Refining a minibinder against a Ktedonosporobacter rubrisoli response regulator

The target is a response regulator from Ktedonosporobacter rubrisoli.

Target sequence: MSKFVMVIDDSNTVRKIIETCLGREGFDVCGFPDGVEAMRWLTSAEGRVPDLVLLDIGLPKMDGYEVARRLKTKPQFANTVIIMLSRRDGVIDRLKGRLAGAKDYLTKPFRTQDIIAVIHSYLGAPAPSAN

Starting binder sequence: PPVPPATTPAEKRAVLEAFYQELARELQRFEREFKARYPPELFDPDNESAEARRVRRRFEQADREFFDGLRERLRAFRRALAAQ

The two are predicted to dock like this:
């Protein structure tokens, strides 16, 4: 069925852009403003295991590296792809993401086609007639 | 090598950041040493020769093993730091 993408970013604008563009591509998408709300939802009865998480590093309350680390310690999320989002493009930031369990790293600002391309590279393109 | 002394959260953050910088230097050395074993044209992303594809697969394997090792070291370092 549809692949599920979660976006965790404290920017309302970023979450809306991602939800709109990936929704058009045929993905189920939901967004959270911080990692605490995201983790609470993921462990609730309404929770659903994401196929991929777009994860901002500079989150309030719990930073994106800690969110990634916590997700990757749980067996049910072992196959969840984590992609970090950051305004920084430093070697240390990319290393921290990889060590926390992220598969890839996207620099802000990003174009919607770049997000779509990265998602497709990890999850595959949705069925064309369904778009 | 022992974990430097640190008891406050700020001290622990600083020690951990220095450790990340050390790991970054090790990563740069790993990549440089791997690439030095092969002609540079094999790392051209447009090179689709059988040998270039083989070297990419070898790099991916070595990279996974390298990062698994780094993760174990980081985990042990964080544990020891937290015990202070």
């Amino acid at each position: 069925m549809s692949k599920f993408v979660m976006v965790i970013d404290d920017s309302n604008t970023v979450r809306k852009i991602i939800e709109t563009c990936l929704g058009r591509e045929g993905f189920d998408v939901c967004g959270f403003p911080d990692g605490v709300e995201a983790m609470r939802w993921l462990t609730s009865a309404e929770g659903r295991v994401p196929d991929l998480v777009l994860l901002d590093i500079g989150l309030p309350k719990m930073d994106g590296y800690e969110v990634a680390r916590r997700l990757k310690t749980k067996p049910q999320f072992a196959n969840t792809v984590i992609i970090m989002l950051s305004r920084r493009d430093g070697v240390i930031d990319r290393l921290k993401g990889r060590l926390a369990g992220a598969k890839d790293y996207l620099t802000k600002p990003f174009r919607t086609q770049d997000i779509i391309a990265v998602i497709h590279s990890y999850l595959g393109a949705p069925a064309p007639s369904a778009n | 090598p022992p974990v430097p002394p640190a008891t406050t959260p700020a001290e622990k953050r600083a020690v951990l950041e220095a450790f990340y910088q050390e790991l970054a230097r090790e990563l740069q050395r790993f990549e440089r040493e791997f690439k030095a074993r092969y002609p540079p044209e094999l790392f051209d992303p447009d090179n689709e020769s059988a040998e270039a594809r083989r070297v990419r697969r070898r790099f991916e394997q070595a990279d996974r093993e390298f990062f698994d090792g780094l993760r174990e070291r980081l985990r042990a370092f964080r544990r020891a730091l937290a015990a202070q």

All structures and effects on binding described here are computed estimates, not measured results.

The first variant carries E17→Y in helix 1 of the binder. The predicted verdict on binding: worsened. E17 forms a salt bridge with the target's K96, which tyrosine gives up to lie against the target's I92. The binder's Y20 also reaches I92, and its R71 gains a backbone hydrogen bond to the target's L99, but these additions apparently do not repay the lost charge pair.

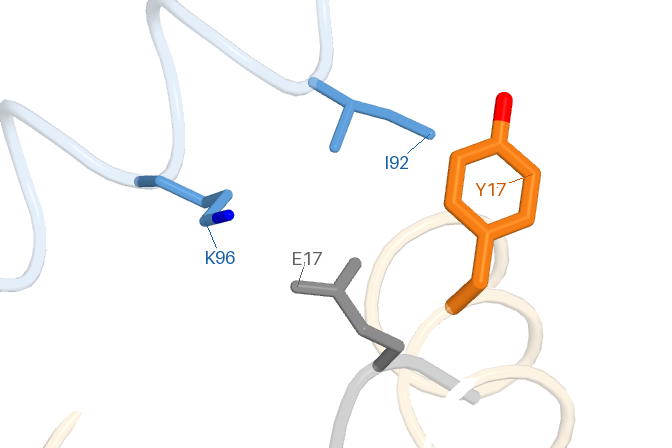
E17→Y near the target's I92 and K96, with the old side chain in gray, the new one in orange and target residues in blue. These views use one predicted model apiece and draw its polar contacts as dashes; a bond that most other predictions lack is treated as absent in the text.

Together, Y20→N in helix 1 and R78→K in helix 2 severely compromise predicted affinity. The binder no longer has a reliable modelled position on the target. Y20 normally rests against the target's K96 and L99, while R78 sits near the like-charged target residue R69. Lysine keeps that charge, whereas asparagine removes a broad ring, so position 20 is the likelier culprit, though this pair cannot prove it.

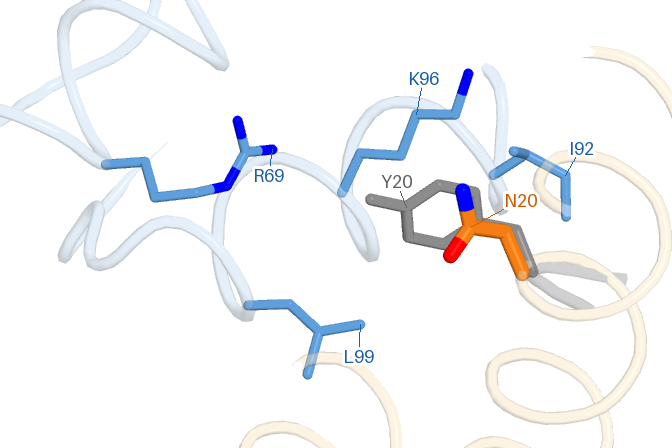
Y20→N, with the variant overlaid on the parent's pose, beside target residues R69, I92, K96 and L99.

What E17→D and Y20→L do together is sharply reduce predicted binding, again leaving the placement uncertain. Aspartate keeps the negative charge but has less reach toward the target's K96. Leucine is hydrophobic but lacks tyrosine's flat face. Either could matter, and the parent sequence stays unchanged.

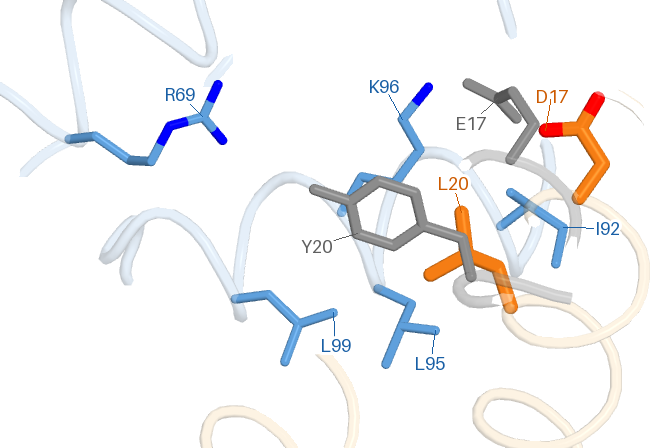
Y20→L and E17→D with target residues R69, I92, L95, K96 and L99.

Carrying F67→Y in helix 2, the binder is expected to attach about as firmly as the parent sequence. Both rings nestle against the target's L95, R98 and L99, so there seems to be room for the hydroxyl. The binder's R71 again picks up a hydrogen bond to the L99 backbone, without a clear benefit. F67 is retained.

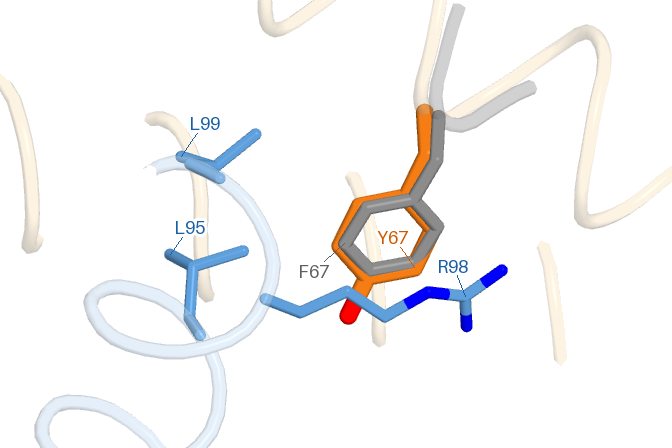
F67→Y with the target's L95, R98 and L99.

Summed up briefly, the prediction for F67→G is much worse. No dependable binding arrangement emerges. Glycine removes the whole side chain that covers the target's L95, R98 and L99, and it also tends to destabilize helices, so both the interface and its scaffold may suffer.

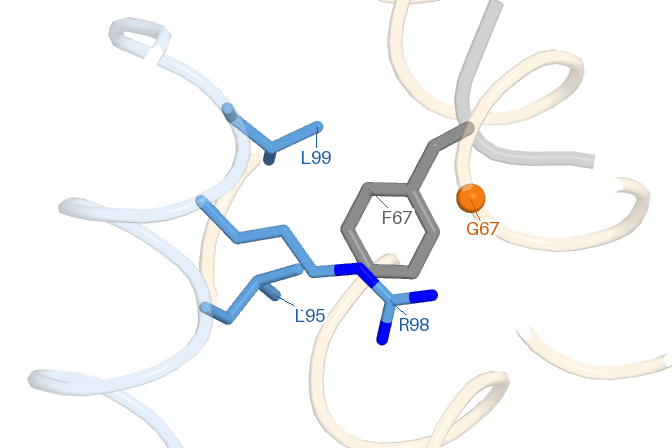
F67→G beside target residues L95, R98 and L99.

For F67→Q with R71→F, the modelled verdict is greatly worsened binding, with no trustworthy pose. In the parent sequence, R71 lies against the target's L99 and hydrogen-bonds to the backbone of its R98, despite the two arginines' like charges. Phenylalanine cannot supply that bond, and glutamine puts a polar group where F67 meets the target's leucines. The two effects cannot be separated here.

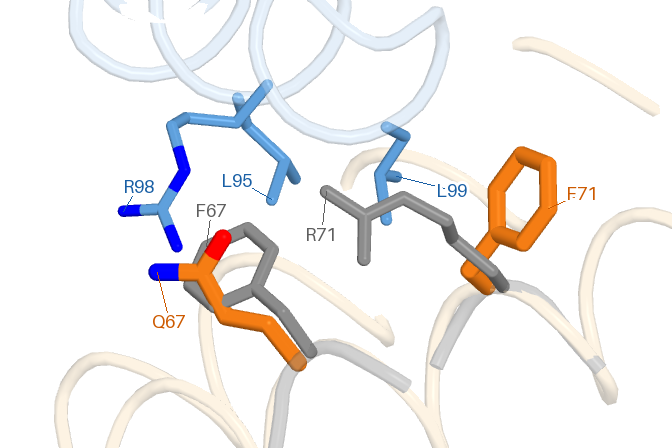
R71→F and F67→Q, overlaid on the parent's pose, with the target's L95, R98 and L99.

The helix 2 substitutions D63→E and R78→D lower predicted affinity. The longer E63 preserves the salt bridge that D63 makes with the target's R98. D78 removes a positive charge near the target's R69 but forms no lasting contact of its own. On charge alone this looks harmless or helpful, and the contacts do not explain the decline.

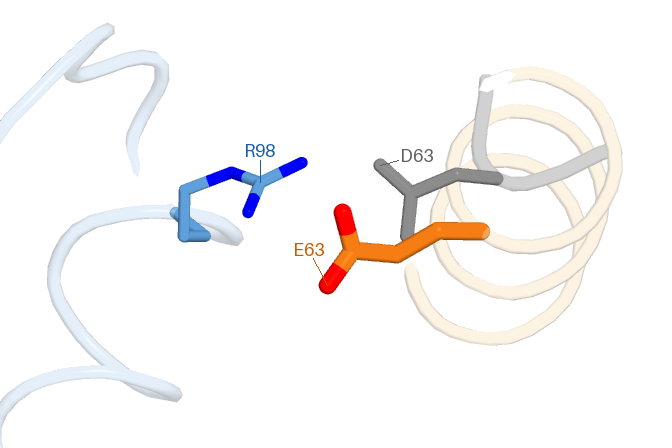
D63→E with the target's R98.

The effect of E17→D combined with F67→W is to reduce predicted binding. The shorter D17 only grazes the target's K96, where glutamate makes a salt bridge. W67 meets the same target residues as phenylalanine: L95, R98 and L99. The lost bridge is the visible change, but the larger ring could also carry a cost.

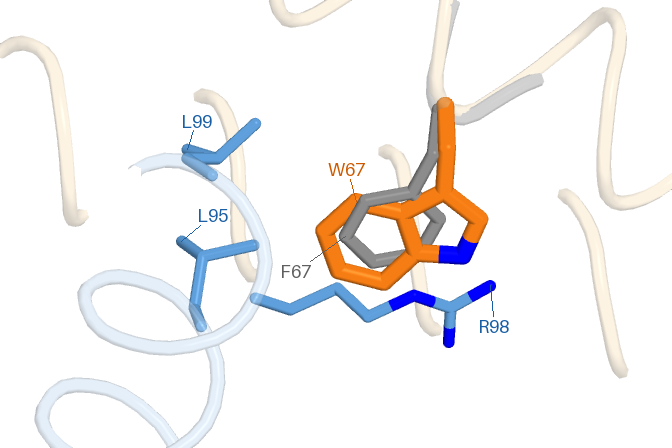
F67→W, from the two-substitution variant, with target residues L95, R98 and L99.

With F67→W alone, the binder is also expected to attach less firmly. Tryptophan is therefore enough to cause a decline, and the previous result cannot simply be blamed on D17. The ring still touches the target's L95, R98 and L99, so the contacts offer no explanation; its bulk may just fit less comfortably.

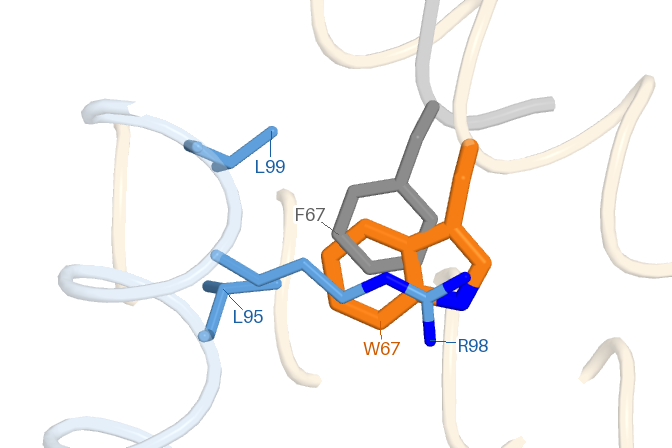
F67→W as a single substitution, with the target's L95, R98 and L99.

In a word, the forecast for D63→H is worse. Histidine still hydrogen-bonds to the target's R98, but it is mostly uncharged at neutral pH, and the salt bridge is gone. This suggests that the negative charge at binder position 63 contributes something a hydrogen bond alone cannot.

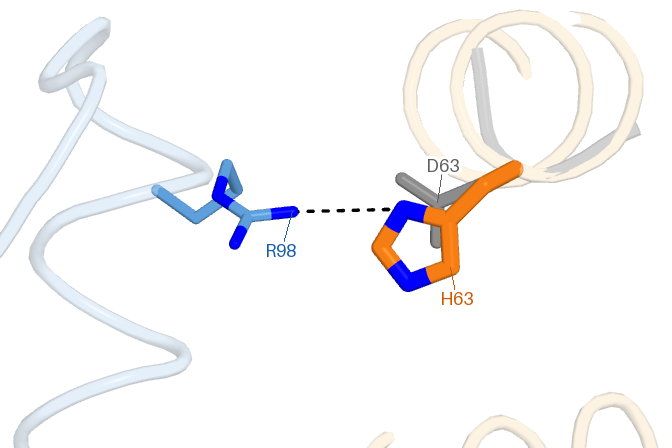
D63→H beside the target's R98.

The computed verdict on R71→V is that binding worsens drastically. The complex has no well-defined arrangement. Valine removes the like charge near the target's R98, but it cannot hydrogen-bond to that residue's backbone and offers less length to lay along L99. Those interactions apparently outweigh any repulsion, and valine's weaker helix preference may add to the cost.

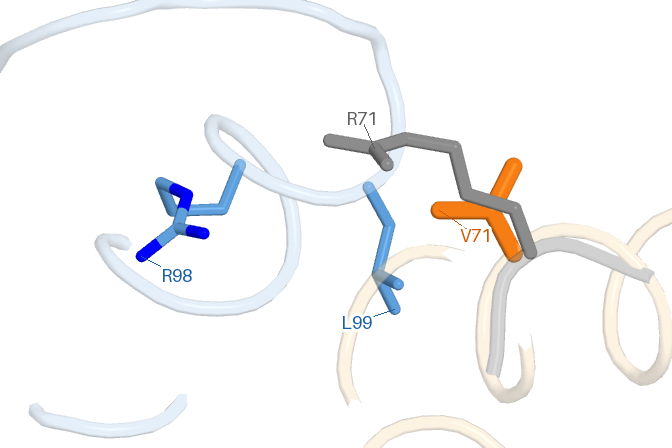
R71→V, overlaid on the parent's pose, with target residues R98 and L99.

The L27→W substitution in helix 1 boosts predicted affinity. Leucine only brushes the target's L95, whereas tryptophan spreads across V91, R94, L95 and R98. Its broad ring suits both the aliphatic side chains and the long stems of the arginines, probably filling space that leucine leaves open. The binder's A24 and Q28 now meet V91, and R71 adds the hydrogen bond to the L99 backbone, although L74 loses touch with L99. This variant becomes the parent sequence.

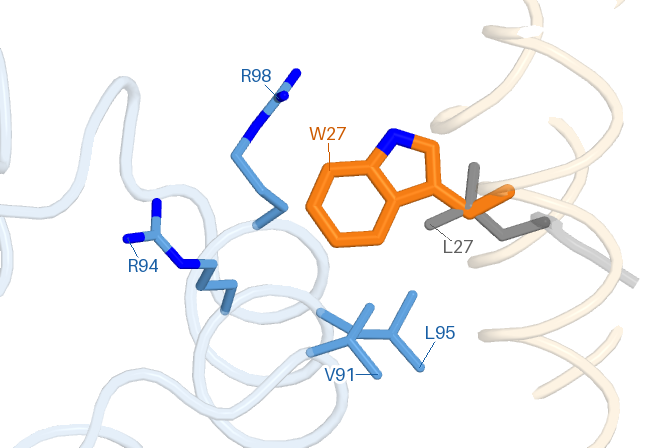
L27→W with the target's V91, R94, L95 and R98.

What E17→Q and R71→Q do to this new parent is greatly reduce predicted binding. Neutral Q17 loses the salt bridge and merely skims the target's I92 and K96. Q71 keeps the hydrogen bond to the target's L99 backbone, but loses the one to R98 and no longer lies against L99. The binder's L74 regains L99, while A24 parts from V91 and W27 from R98. Keeping these positions polar is not sufficient, though neither substitution can be assigned the whole loss.

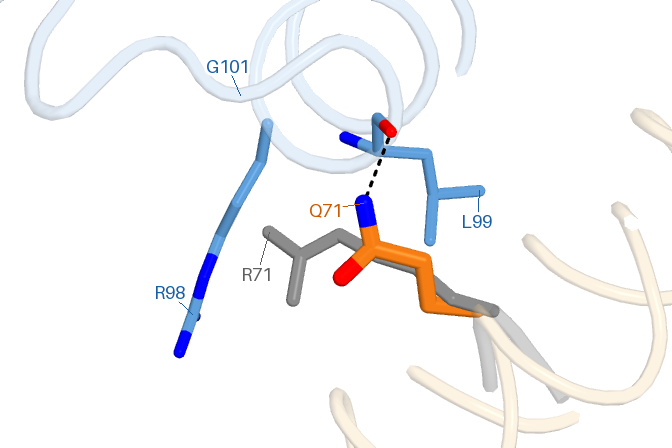
R71→Q with target residues R98, L99 and G101.

Carrying Y20→N alone, the binder is predicted to attach far less firmly, and its location on the target becomes uncertain. In the current parent sequence, Y20 covers the target's L95, K96 and L99. A small polar amide presumably cannot replace that surface, even with W27 present. This supports the earlier suspicion about position 20.

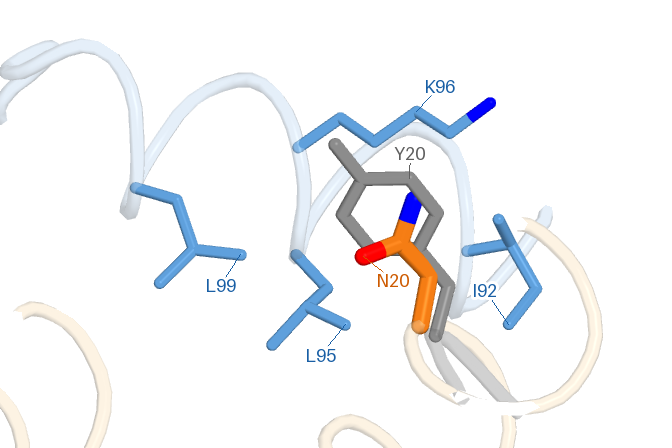
Y20→N, overlaid on the parent's pose, with the target's I92, L95, K96 and L99.

If one word must describe the prediction for R64→D with F67→I, it is better. R64 has no persistent target partner, while D64 forms salt bridges with the target's R98 and with K103 in a loop. Reversing the charge plausibly suits this positive patch. The smaller I67 keeps contact with R98 but gives up L95 and L99, and the binder's L74 returns to L99. Neither substitution is tested alone, so isoleucine may be helpful or merely tolerated. Both join W27 in the parent sequence.

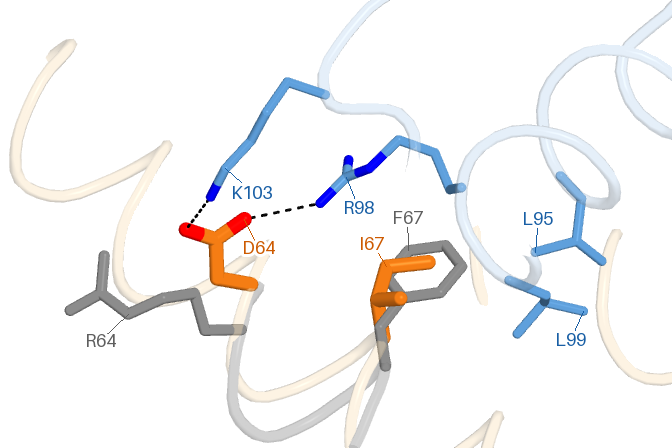
F67→I and R64→D with target residues L95, R98, L99 and K103.

For W27→Y, the predicted verdict is much weaker binding. Tyrosine makes only glancing contact with the target's V91 and R98, and none with R94 or L95. Elsewhere, the binder's A24 loses V91, D64 loses its bridge to K103, and R71 loses its bond to the L99 backbone, while R78 comes against the target's R69. Tryptophan's larger double ring seems to help seat the whole interface.

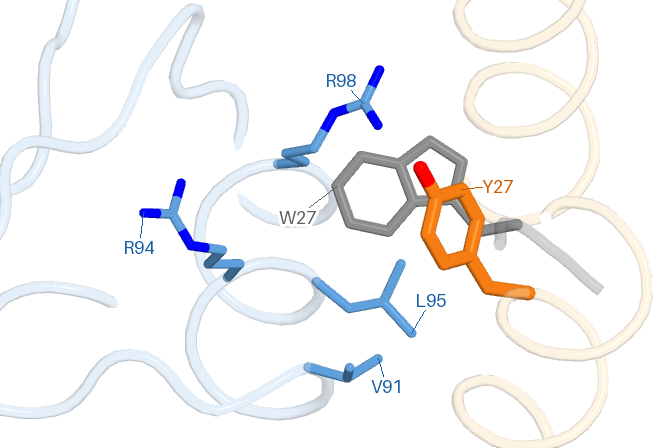
W27→Y with the target's V91, R94, L95 and R98.

The R53→I substitution in helix 2 leaves predicted affinity about the same. Neither arginine nor isoleucine makes sustained contact with the target, which probably explains why so large a chemical change matters so little. R53 is retained.

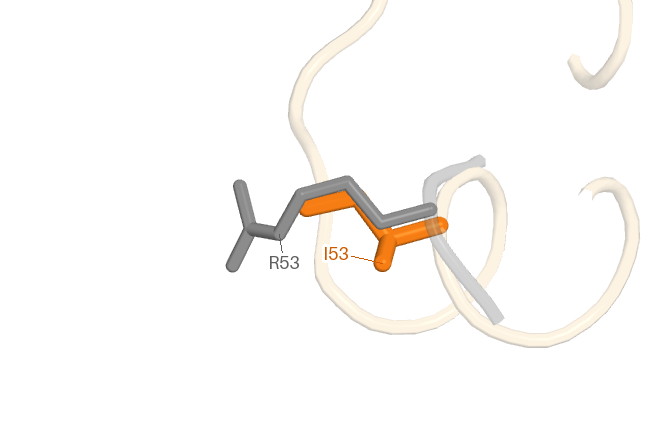
R53→I, with no target residue close enough to be drawn.

The best design overall carries L27→W, R64→D and F67→I. It is predicted to bind far better than the starting sequence, and its interface is modelled with confidence.

Final binder sequence: PPVPPATTPAEKRAVLEAFYQELAREWQRFEREFKARYPPELFDPDNESAEARRVRRRFEQADDEFIDGLRERLRAFRRALAAQ

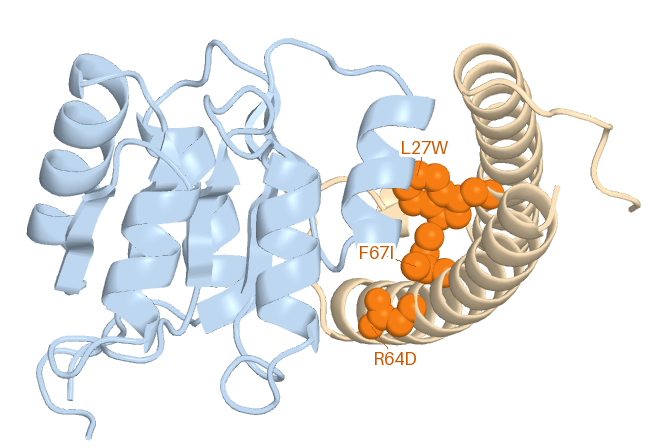
The final complex, with the target in pale blue, the binder in pale orange and side chains that differ from the start as orange spheres.

The predictions favor a binder that covers the target's helical surface from V91 to L99 and offers acidic partners to the positive residues there and nearby. On binder helix 1, they favor tyrosine at 20 against K96 and L99, and tryptophan at 27 across V91, R94, L95 and R98. The binder's Q21, A24 and Q28 add contacts with I92 and V91 but are not tested individually. The favored acids are glutamate at 17 for K96, aspartate at 63 for R98, and aspartate at 64 for R98 and K103.

On helix 2, the predictions favor arginine at 71, which reaches the target's backbone at R98 and L99, with L74 also lying against L99. Position 67 appears to need a medium or moderately large, mostly hydrophobic side chain: phenylalanine or tyrosine in the starting context, or isoleucine alongside W27 and D64. The predictions argue against glycine or tryptophan at 67, smaller side chains at 20 and 27, neutral replacements for the acids at 17 and 63, and removing R71 merely because a like charge sits nearby.